# Mutating a minibinder against a bacterial ATP-binding protein

The target is a bacterial ATP-binding protein, or possibly one domain of it: MEKVIMSWSGGKDSAMALYTILGAGQYAVAALLTTVTEGYDRISMHGVRRSLLEEQSRSLDIPVEKIYISQKSSNEEYEARLKEKLLFYRQRGVSSVVIGDIFLEDLRKYREENLAKIGMQGIFPLWKRDTRELARTFINLGFKAVITCVDTQHLGREFAGREFDQQFLSDLPPRVDPCGENGEFHSFVYDGHIFQRPITHQKGEIVLRDSRFCYCDLLPGVG

The starting design is a 63-residue minibinder: SPYSDPDSPNGLFARGAKLLDEFFAEVGDRLTDAEKEKARQQYRIFQKTGDLDQFARYLAQFE

Predicted starting complex, target first:
């Protein structure tokens, strides 16, 4: 089997990409790869707590490689840390990174160009799939997710903290991508077929930030 | 609270959104529809990568 790294956000698209790769029968996932902001102990850009990421790793039974950055780190420092980690895996027979991106052409090009600099390739198992069908498949496979962030330019703040289920899809405005691929919303996956047990969590504060982005904090569960 | 700190990870989406809005306000009348769509795609790349400096450099090409 070919050994790969899974680029892991903790959200719906990462979980579907991982499910797809595991089901293909030709890949072995050596690690999840996630960026964490040191000062806040949270997954970068998404803001989910590191402890919940670690619960995902344990329930998936896949180790997580964390790239720590500070708010004061330069992009050059971040890129150097990422390259060093990926080169470590390349020297150990890992030449591919699995990425859950669906249809943003320039993003795929950006990712492929950066990986090529270190002799690695991207695998995009969800590429150009119909996002409404993909969202329904996620739910029908038994995955469970919570909406952790909405962009209120596209989606009402009342959607933050909701479960990603059939009712959520039914309630979406027609212009909102069902997978949130344009940045309309972000999610945290806490259960599904590939998880050995649900990740316990509690919904915390719901905060509208900068009159635009509404977040639902997630707290670790007791247990 | 990380939600009130403008430099926290949660604030980066808003910082990039403001940069794009300012860009369109300044140069939007000089852009084709294709150039506008490319800028929106670069904003979405920023949302996925966190690389605000790369996004700002891309926009600066349209001085």
């Amino acid at each position: 089997m070919e050994k790969v790294i899974m680029s892991w956000s903790g959200g719906k698209d990462s979980a579907m990409a991982l499910y797809t790769i595991l089901g293909a029968g030709q890949y072995a996932v050596a690690a999840l790869l996630t960026t964490v902001t040191e000062g806040y102990d949270r997954i970068s850009m998404h803001g989910v707590r590191r402890s919940l990421l670690e619960e995902q790793s344990r329930s998936l039974d896949i180790p997580v490689e964390k790239i720590y950055i500070s708010q004061k780190s330069s992009n050059e420092e971040y890129e150097a840390r990422l390259k060093e980690k990926l080169l470590f895996y390349r020297q150990r027979g890992v030449s591919s990174v699995v990425i859950g991106d669906i249809f943003l052409e320039d993003l795929r090009k950006y990712r492929e160009e950066n990986l090529a600099k270190i002799g690695m390739q991207g695998i995009f198992p969800l590429w150009k799939r119909d996002t409404r069908e993909l969202a329904r498949t996620f739910i029908n496979l038994g995955f469970k997710a919570v909406i952790t962030c909405v962009d209120t330019q596209h989606l009402g703040r009342e959607f933050a903290g909701r479960e990603f289920d059939q009712q959520f899809l039914s309630d979406l405005p027609p212009r909102v991508d069902p997978c949130g691929e344009n940045g309309e919303f972000h999610s945290f996956v806490y259960d599904g077929h590939i998880f050995q047990r649900p990740i316990t969590h509690q919904k915390g504060e719901i905060v509208l930030r900068d009159s635009r982005f509404c977040y639902c904090d997630l707290l670790p569960g007791v247990g | 609270s990380p939600y009130s700190d403008p430099d926290s990870p949660n604030g980066l989406f808003a910082r990039g959104a403001k940069l794009l809005d300012e860009f369109f306000a300044e140069v939007g009348d000089r852009l084709t529809d294709a150039e506008k769509e490319k800028a929106r795609q670069q904003y979405r790349i920023f949302q996925k990568t966190g690389d605000l400096d790369q996004f700002a450099r891309y926009l600066a090409q349209f001085e």

The binder's opening loop and first helix lie against target Tyr40, Met45 and the strand residues Arg209, Phe213 and Tyr215. Its second helix meets target Leu107 and Tyr110, flanked by acidic Asp106 and Glu181. All structures and interface effects described here are computed predictions, not measurements.

Each candidate is made from, and compared with, the best design so far, called the reference. Mutated residues belong to the binder, and the partners they touch belong to the target.

## Candidate 1: N10A

Binder Asn10, in the first helix, touches Tyr215 and hydrogen-bonds to it through the backbone. Alanine is expected to help, and N10A enters the reference. Ala10 keeps the contact without the bond, while binder Pro9 and Leu12 gain contacts with target Gly47 and Gln71. A smaller side chain may let the helix settle better.

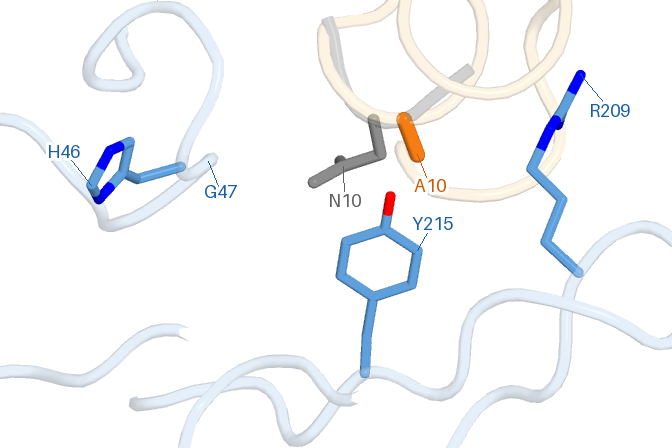
N10A near Tyr215, with the old side chain gray, the new one orange and target residues blue. These views use one predicted model apiece and draw its polar contacts as dashes; the text goes by what most predictions agree on, which may be fewer bonds.

## Candidate 2: F13R

Binder Phe13 rests against Met45, His186 and Phe213. Its replacement by arginine is predicted to be advantageous and is carried forward. Arg13 lies along Met45, Cys149 and Phe213 and hydrogen-bonds to His186, Tyr215 and the Met45 backbone. It probably satisfies polar groups that a phenyl ring cannot.

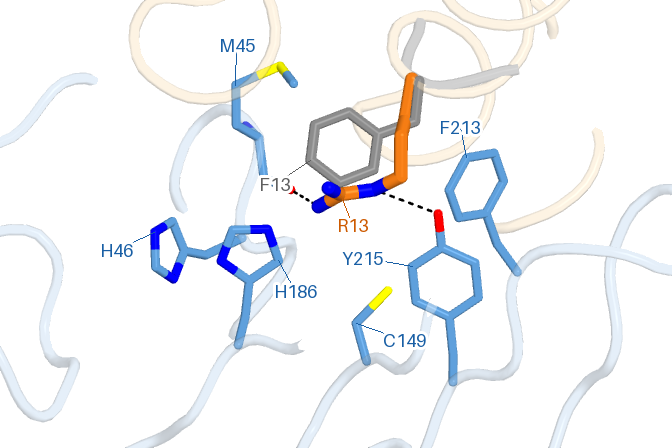
F13R among target Met45, His186, Phe213 and Tyr215.

## Candidate 3: P9L and G50I

Binder Pro9 nestles among Thr37, Tyr40, Met45 and Gly47, while Gly50, in a loop, grazes Met45. Together the mutations are expected to hurt greatly. Leu9 meets Ser44 instead, Ile50 reaches Met45 and Tyr78, and the binder shifts, loosening its opening loop's hold. Added bulk at either position could be responsible.

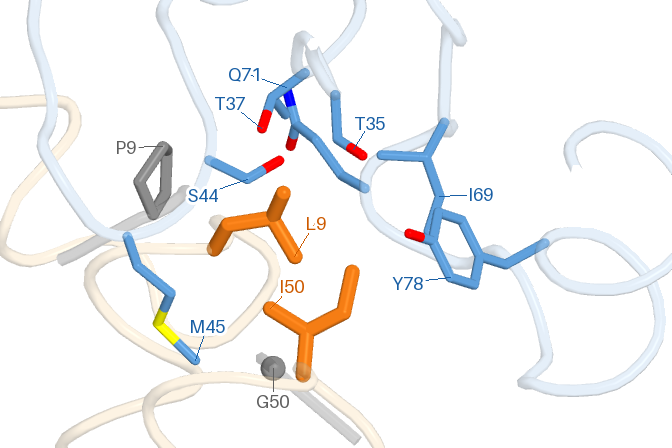
P9L and G50I with target Thr37, Ser44, Met45 and Tyr78.

## Candidate 4: L12E and K48G

Binder Leu12 contacts Met45 and Gln71; Lys48, in the second helix, touches Leu107 and forms salt bridges with Asp13 and Glu181. This pair is predicted to be severely damaging. Glu12 hydrogen-bonds to Thr37, Gln71 and the Met45 backbone, and the Gly48 backbone to Arg111. These bonds apparently cannot repay the lost packing and charge pairing, though neither mutation is tested alone.

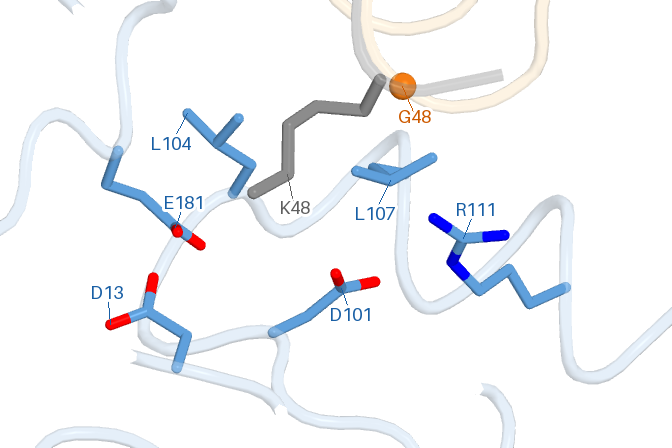
K48G with target Asp13, Leu107, Arg111 and Glu181.

## Candidate 5: A17F

In the first helix, binder Ala17 sits against Phe213. Phenylalanine here is expected to hurt badly. It adds contact with Arg212, but binder Arg13 loses target Cys149. The ring may crowd a place where the helix needs to approach closely.

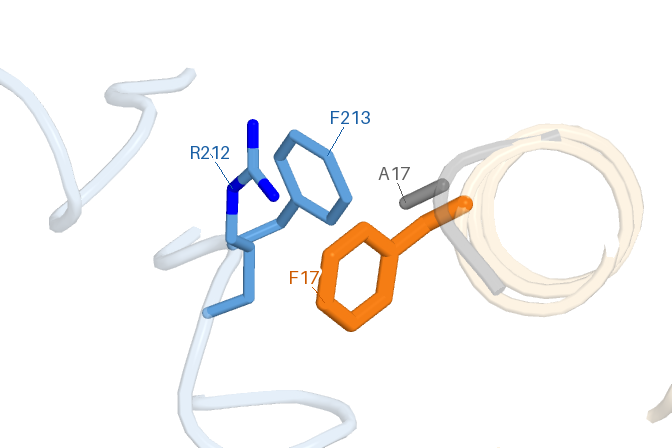
A17F beside target Arg212 and Phe213.

## Candidate 6: T49W

Binder Thr49 ends the second helix against Tyr110. Tryptophan is predicted to be damaging. It reaches Tyr78 and Leu82 and hydrogen-bonds to Tyr110, but binder Asp51 loses its own bond and contact with that tyrosine. The large ring may displace more than it contributes.

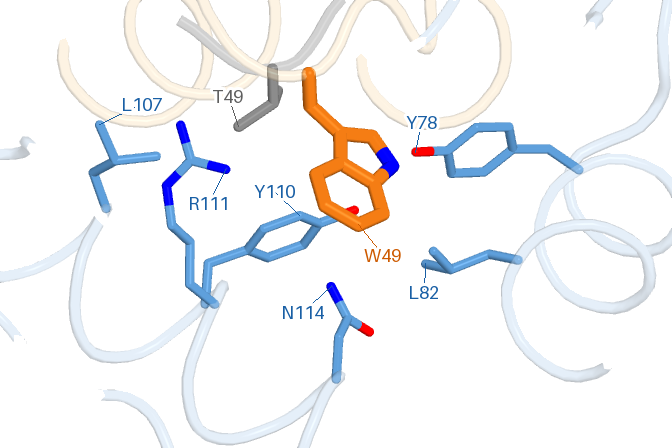
T49W with target Tyr78, Leu82 and Tyr110.

## Candidate 7: L12T and A14W

Binder Leu12 leans on Met45 and Gln71, and Ala14 on Arg209. Changing both is expected to hurt. Thr12 scarcely reaches the leucine's partners, and Trp14 meets Asp210 in place of Arg209. Either lost packing or excess bulk could explain the result.

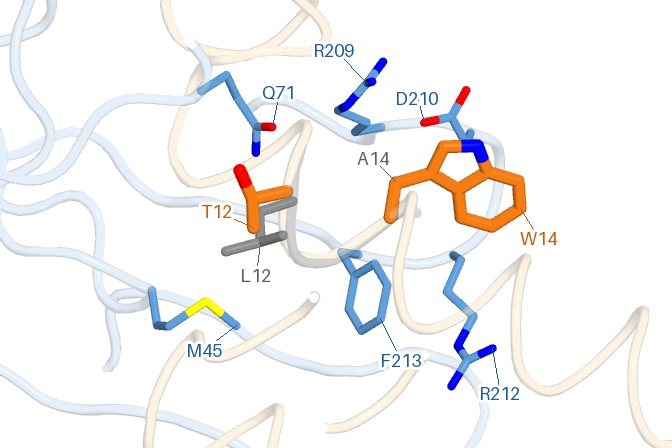
L12T and A14W with target Met45, Gln71, Arg209 and Asp210.

## Candidate 8: P2Y

Binder Pro2, in the opening loop, contacts Arg42. Tyrosine is predicted to be highly damaging. It spreads across Tyr40, Arg42 and Gly47, while binder Pro9 loses target Tyr40 and Gly47, suggesting that the two residues compete for one surface.

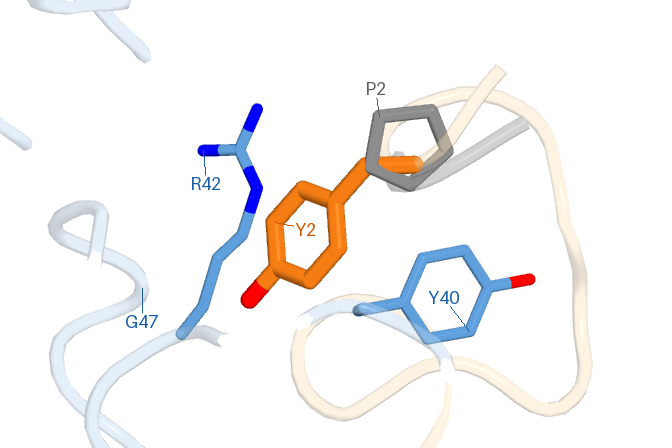
P2Y beside target Tyr40, Arg42 and Gly47.

## Candidate 9: A14S and Q41N

Binder Ala14 touches Arg209, while Gln41, in the second helix, only brushes Asp106. The combination is expected to help, so both mutations join the reference. Ser14 hydrogen-bonds to Arg209 and Asp210, and Asn41 to Asp106. Short polar groups seem to suit these charged surfaces, although their contributions cannot be separated.

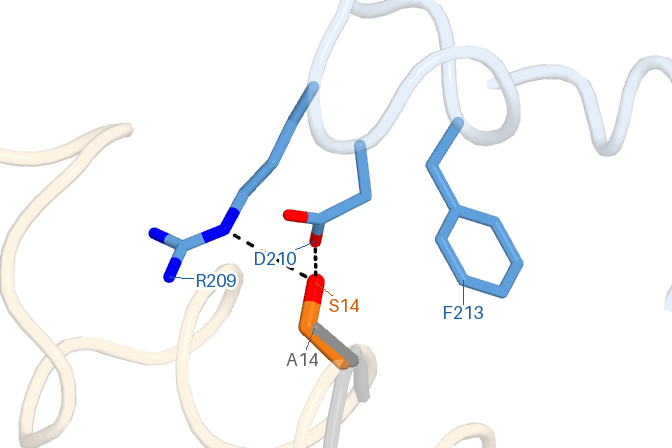
A14S next to target Arg209 and Asp210.

## Candidate 10: Y3L

Binder Tyr3 lies across Val207, Tyr215 and Asp217, hydrogen-bonding to Arg42 and Asp217. A leucine in this loop position is predicted to be damaging. It retains the packing and a backbone bond to Arg209, so the likely cost is the missing side-chain hydrogen bonds.

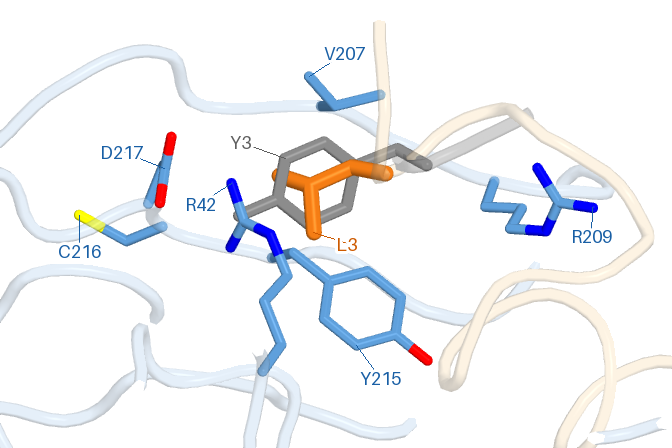
Y3L with target Arg42, Val207, Tyr215 and Asp217.

## Candidate 11: I45L

In the second helix, binder Ile45 contacts Asp106 and Leu107. Leucine is predicted to be tolerated, leaving the reference unchanged. It keeps Leu107 and exchanges Asp106 for Tyr110, apparently an even trade.

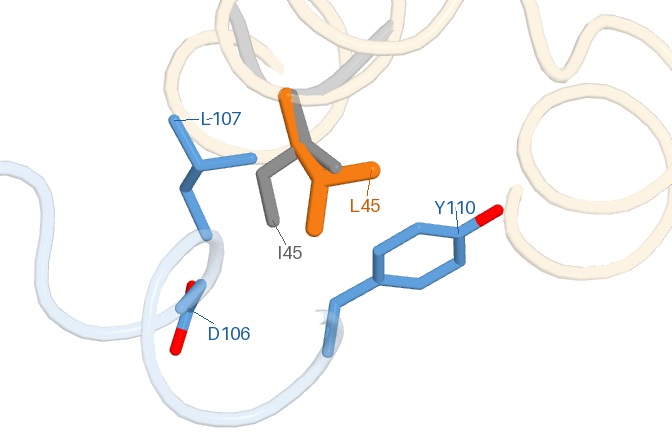
I45L against target Asp106, Leu107 and Tyr110.

## Candidate 12: Q47T

Binder Gln47, on the same helix, skims Met45, Asp151, Asn182 and Gly183. Threonine is expected to make little difference and is not kept. Its contacts are similarly faint, suggesting that this position contributes little.

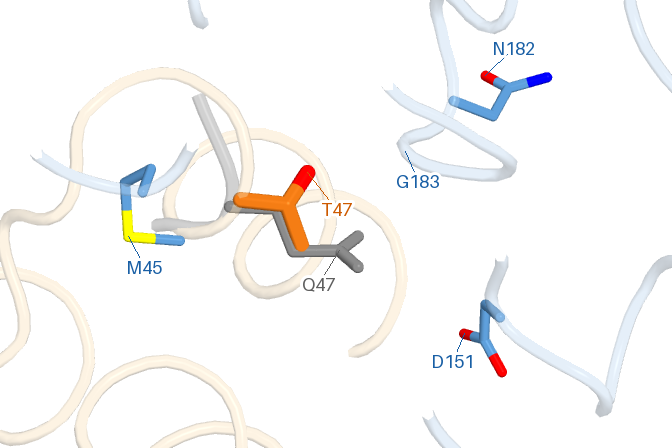
Q47T near target Met45, Asp151, Asn182 and Gly183.

## Candidate 13: D7E

Binder Asp7, in the opening loop, touches Tyr40 and forms a salt bridge with Lys72. Lengthening it to glutamate is predicted to be neutral, and the reference stands. Glu7 contacts Tyr40, Gln71 and Lys72 without the bridge; the wider contact may offset that loss.

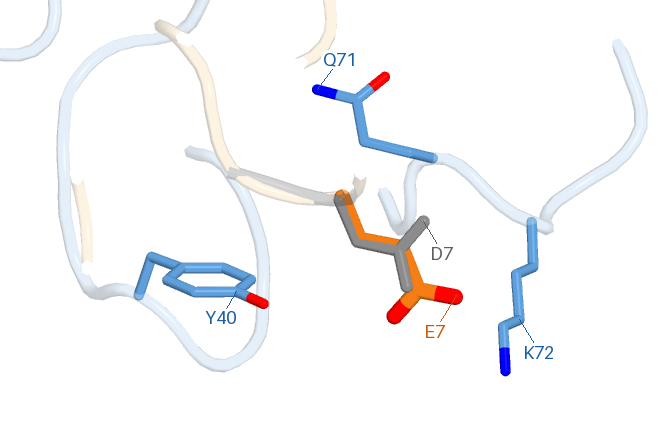
D7E with target Tyr40, Gln71 and Lys72.

## Candidate 14: A10N

Binder Ala10, resting on Tyr215, returns to asparagine. The reversal is expected to hurt. The backbone bond to Tyr215 reappears, but binder Ser4, Pro9 and Arg13 lose links to target Arg209, Gly47 and Cys149, respectively. Again, alanine seems to seat its neighbors better.

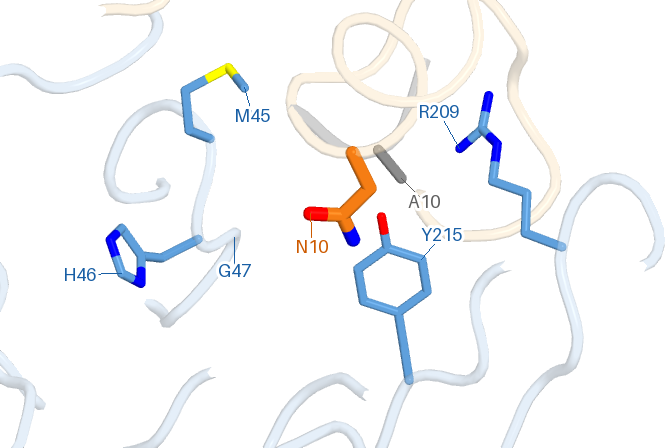
A10N near target Gly47, Arg209 and Tyr215.

## Candidate 15: S14Y and D51I

Binder Ser14 hydrogen-bonds to Arg209 and Asp210, and the loop residue Asp51 to Asn75 and Tyr110. Replacing both is predicted to be damaging. Tyr14 merely touches Asp210, while Ile51 meets Asn75 and Tyr78. Lost hydrogen bonding at either site is a plausible cause.

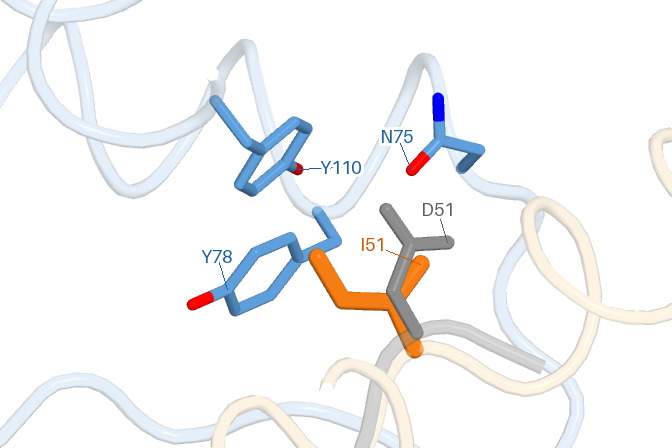
D51I among target Asn75, Tyr78 and Tyr110.

## Candidate 16: R13Q

Binder Arg13 bonds to His186, Tyr215 and the Met45 backbone, and also contacts Cys149 and Phe213. Glutamine is expected neither to help nor to hurt, so arginine stays. Gln13 keeps only the Phe213 contact and the Tyr215 hydrogen bond. That bond, which phenylalanine lacks, may matter more than positive charge.

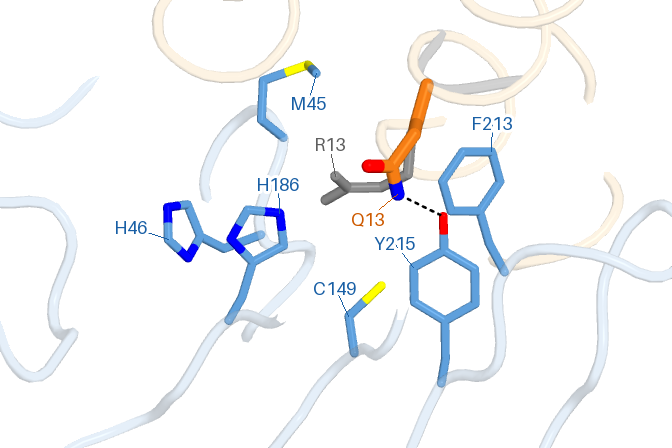
R13Q with target Met45, His186, Phe213 and Tyr215.

## Candidate 17: I45V

Binder Ile45, against Asp106 and Leu107, is shortened to valine. This mutation is predicted to be advantageous and enters the reference. Val45 adds Tyr110 while keeping both partners, whereas leucine gives up Asp106. The compact branched shape probably fits this helical surface better.

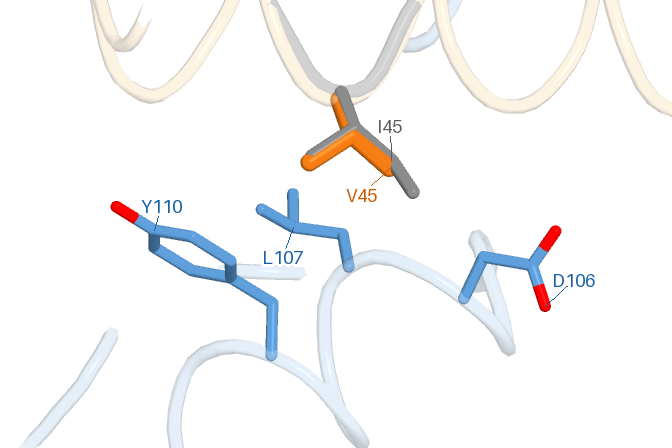
I45V against target Asp106, Leu107 and Tyr110.

## Candidate 18: R15L

Binder Arg15, in the first helix, has only marginal contact with Gln71. Leucine is predicted to be tolerated but brings no gain and is not kept. It makes no consistent target contact, suggesting a peripheral position.

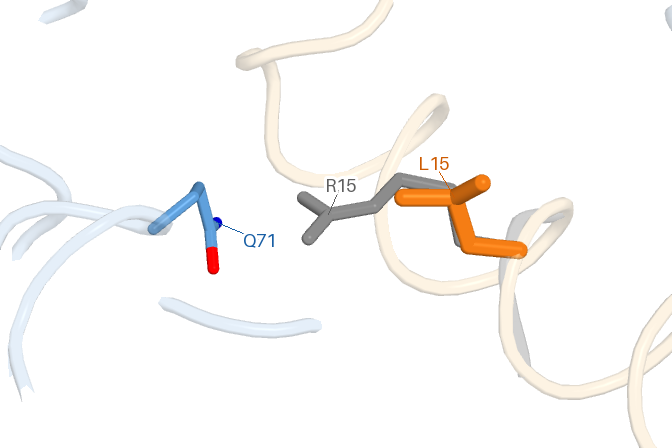
R15L near target Gln71.

## What the target wants from a binder

The best design carries N10A, F13R, A14S, Q41N and I45V. It is predicted to be far better than the start, and its interface is modelled with confidence.

Its sequence is: SPYSDPDSPAGLRSRGAKLLDEFFAEVGDRLTDAEKEKARNQYRVFQKTGDLDQFARYLAQFE

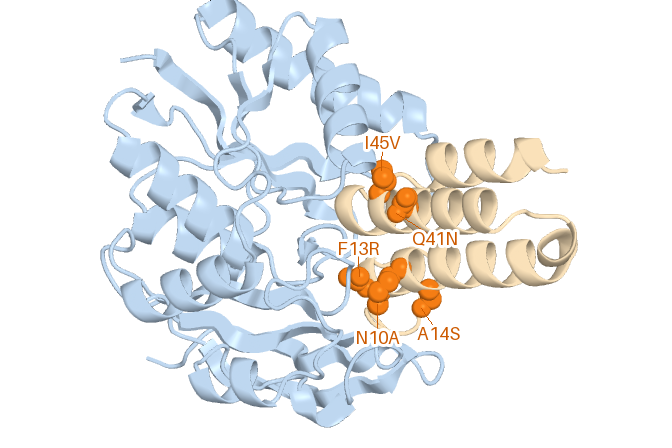
The final complex, with the target pale blue, the binder pale orange and side chains that differ from the start as orange spheres.

In the binder's opening loop, the predictions favor proline at position 2 and a hydrogen-bonding tyrosine at 3. Along the first helix, they favor alanine at 10 and 17 and a long polar side chain at 13 that bonds to target Tyr215. In the second helix, they prefer valine at 45 and threonine over tryptophan at 49, both facing target Tyr110.

Paired mutations give less certain support to nonpolar Pro9 and Leu12, short polar Ser14, Asn41 and Asp51, compact Gly50, and a positive Lys48 in the binder; the Asn41 hydrogen bond does not persist in the final model. Binder positions 7, 15 and 47 tolerate the substitutions tried. Above all, the predictions disfavor large aromatic rings at 2, 17 and 49, where new contacts come at the expense of those made by neighboring binder residues.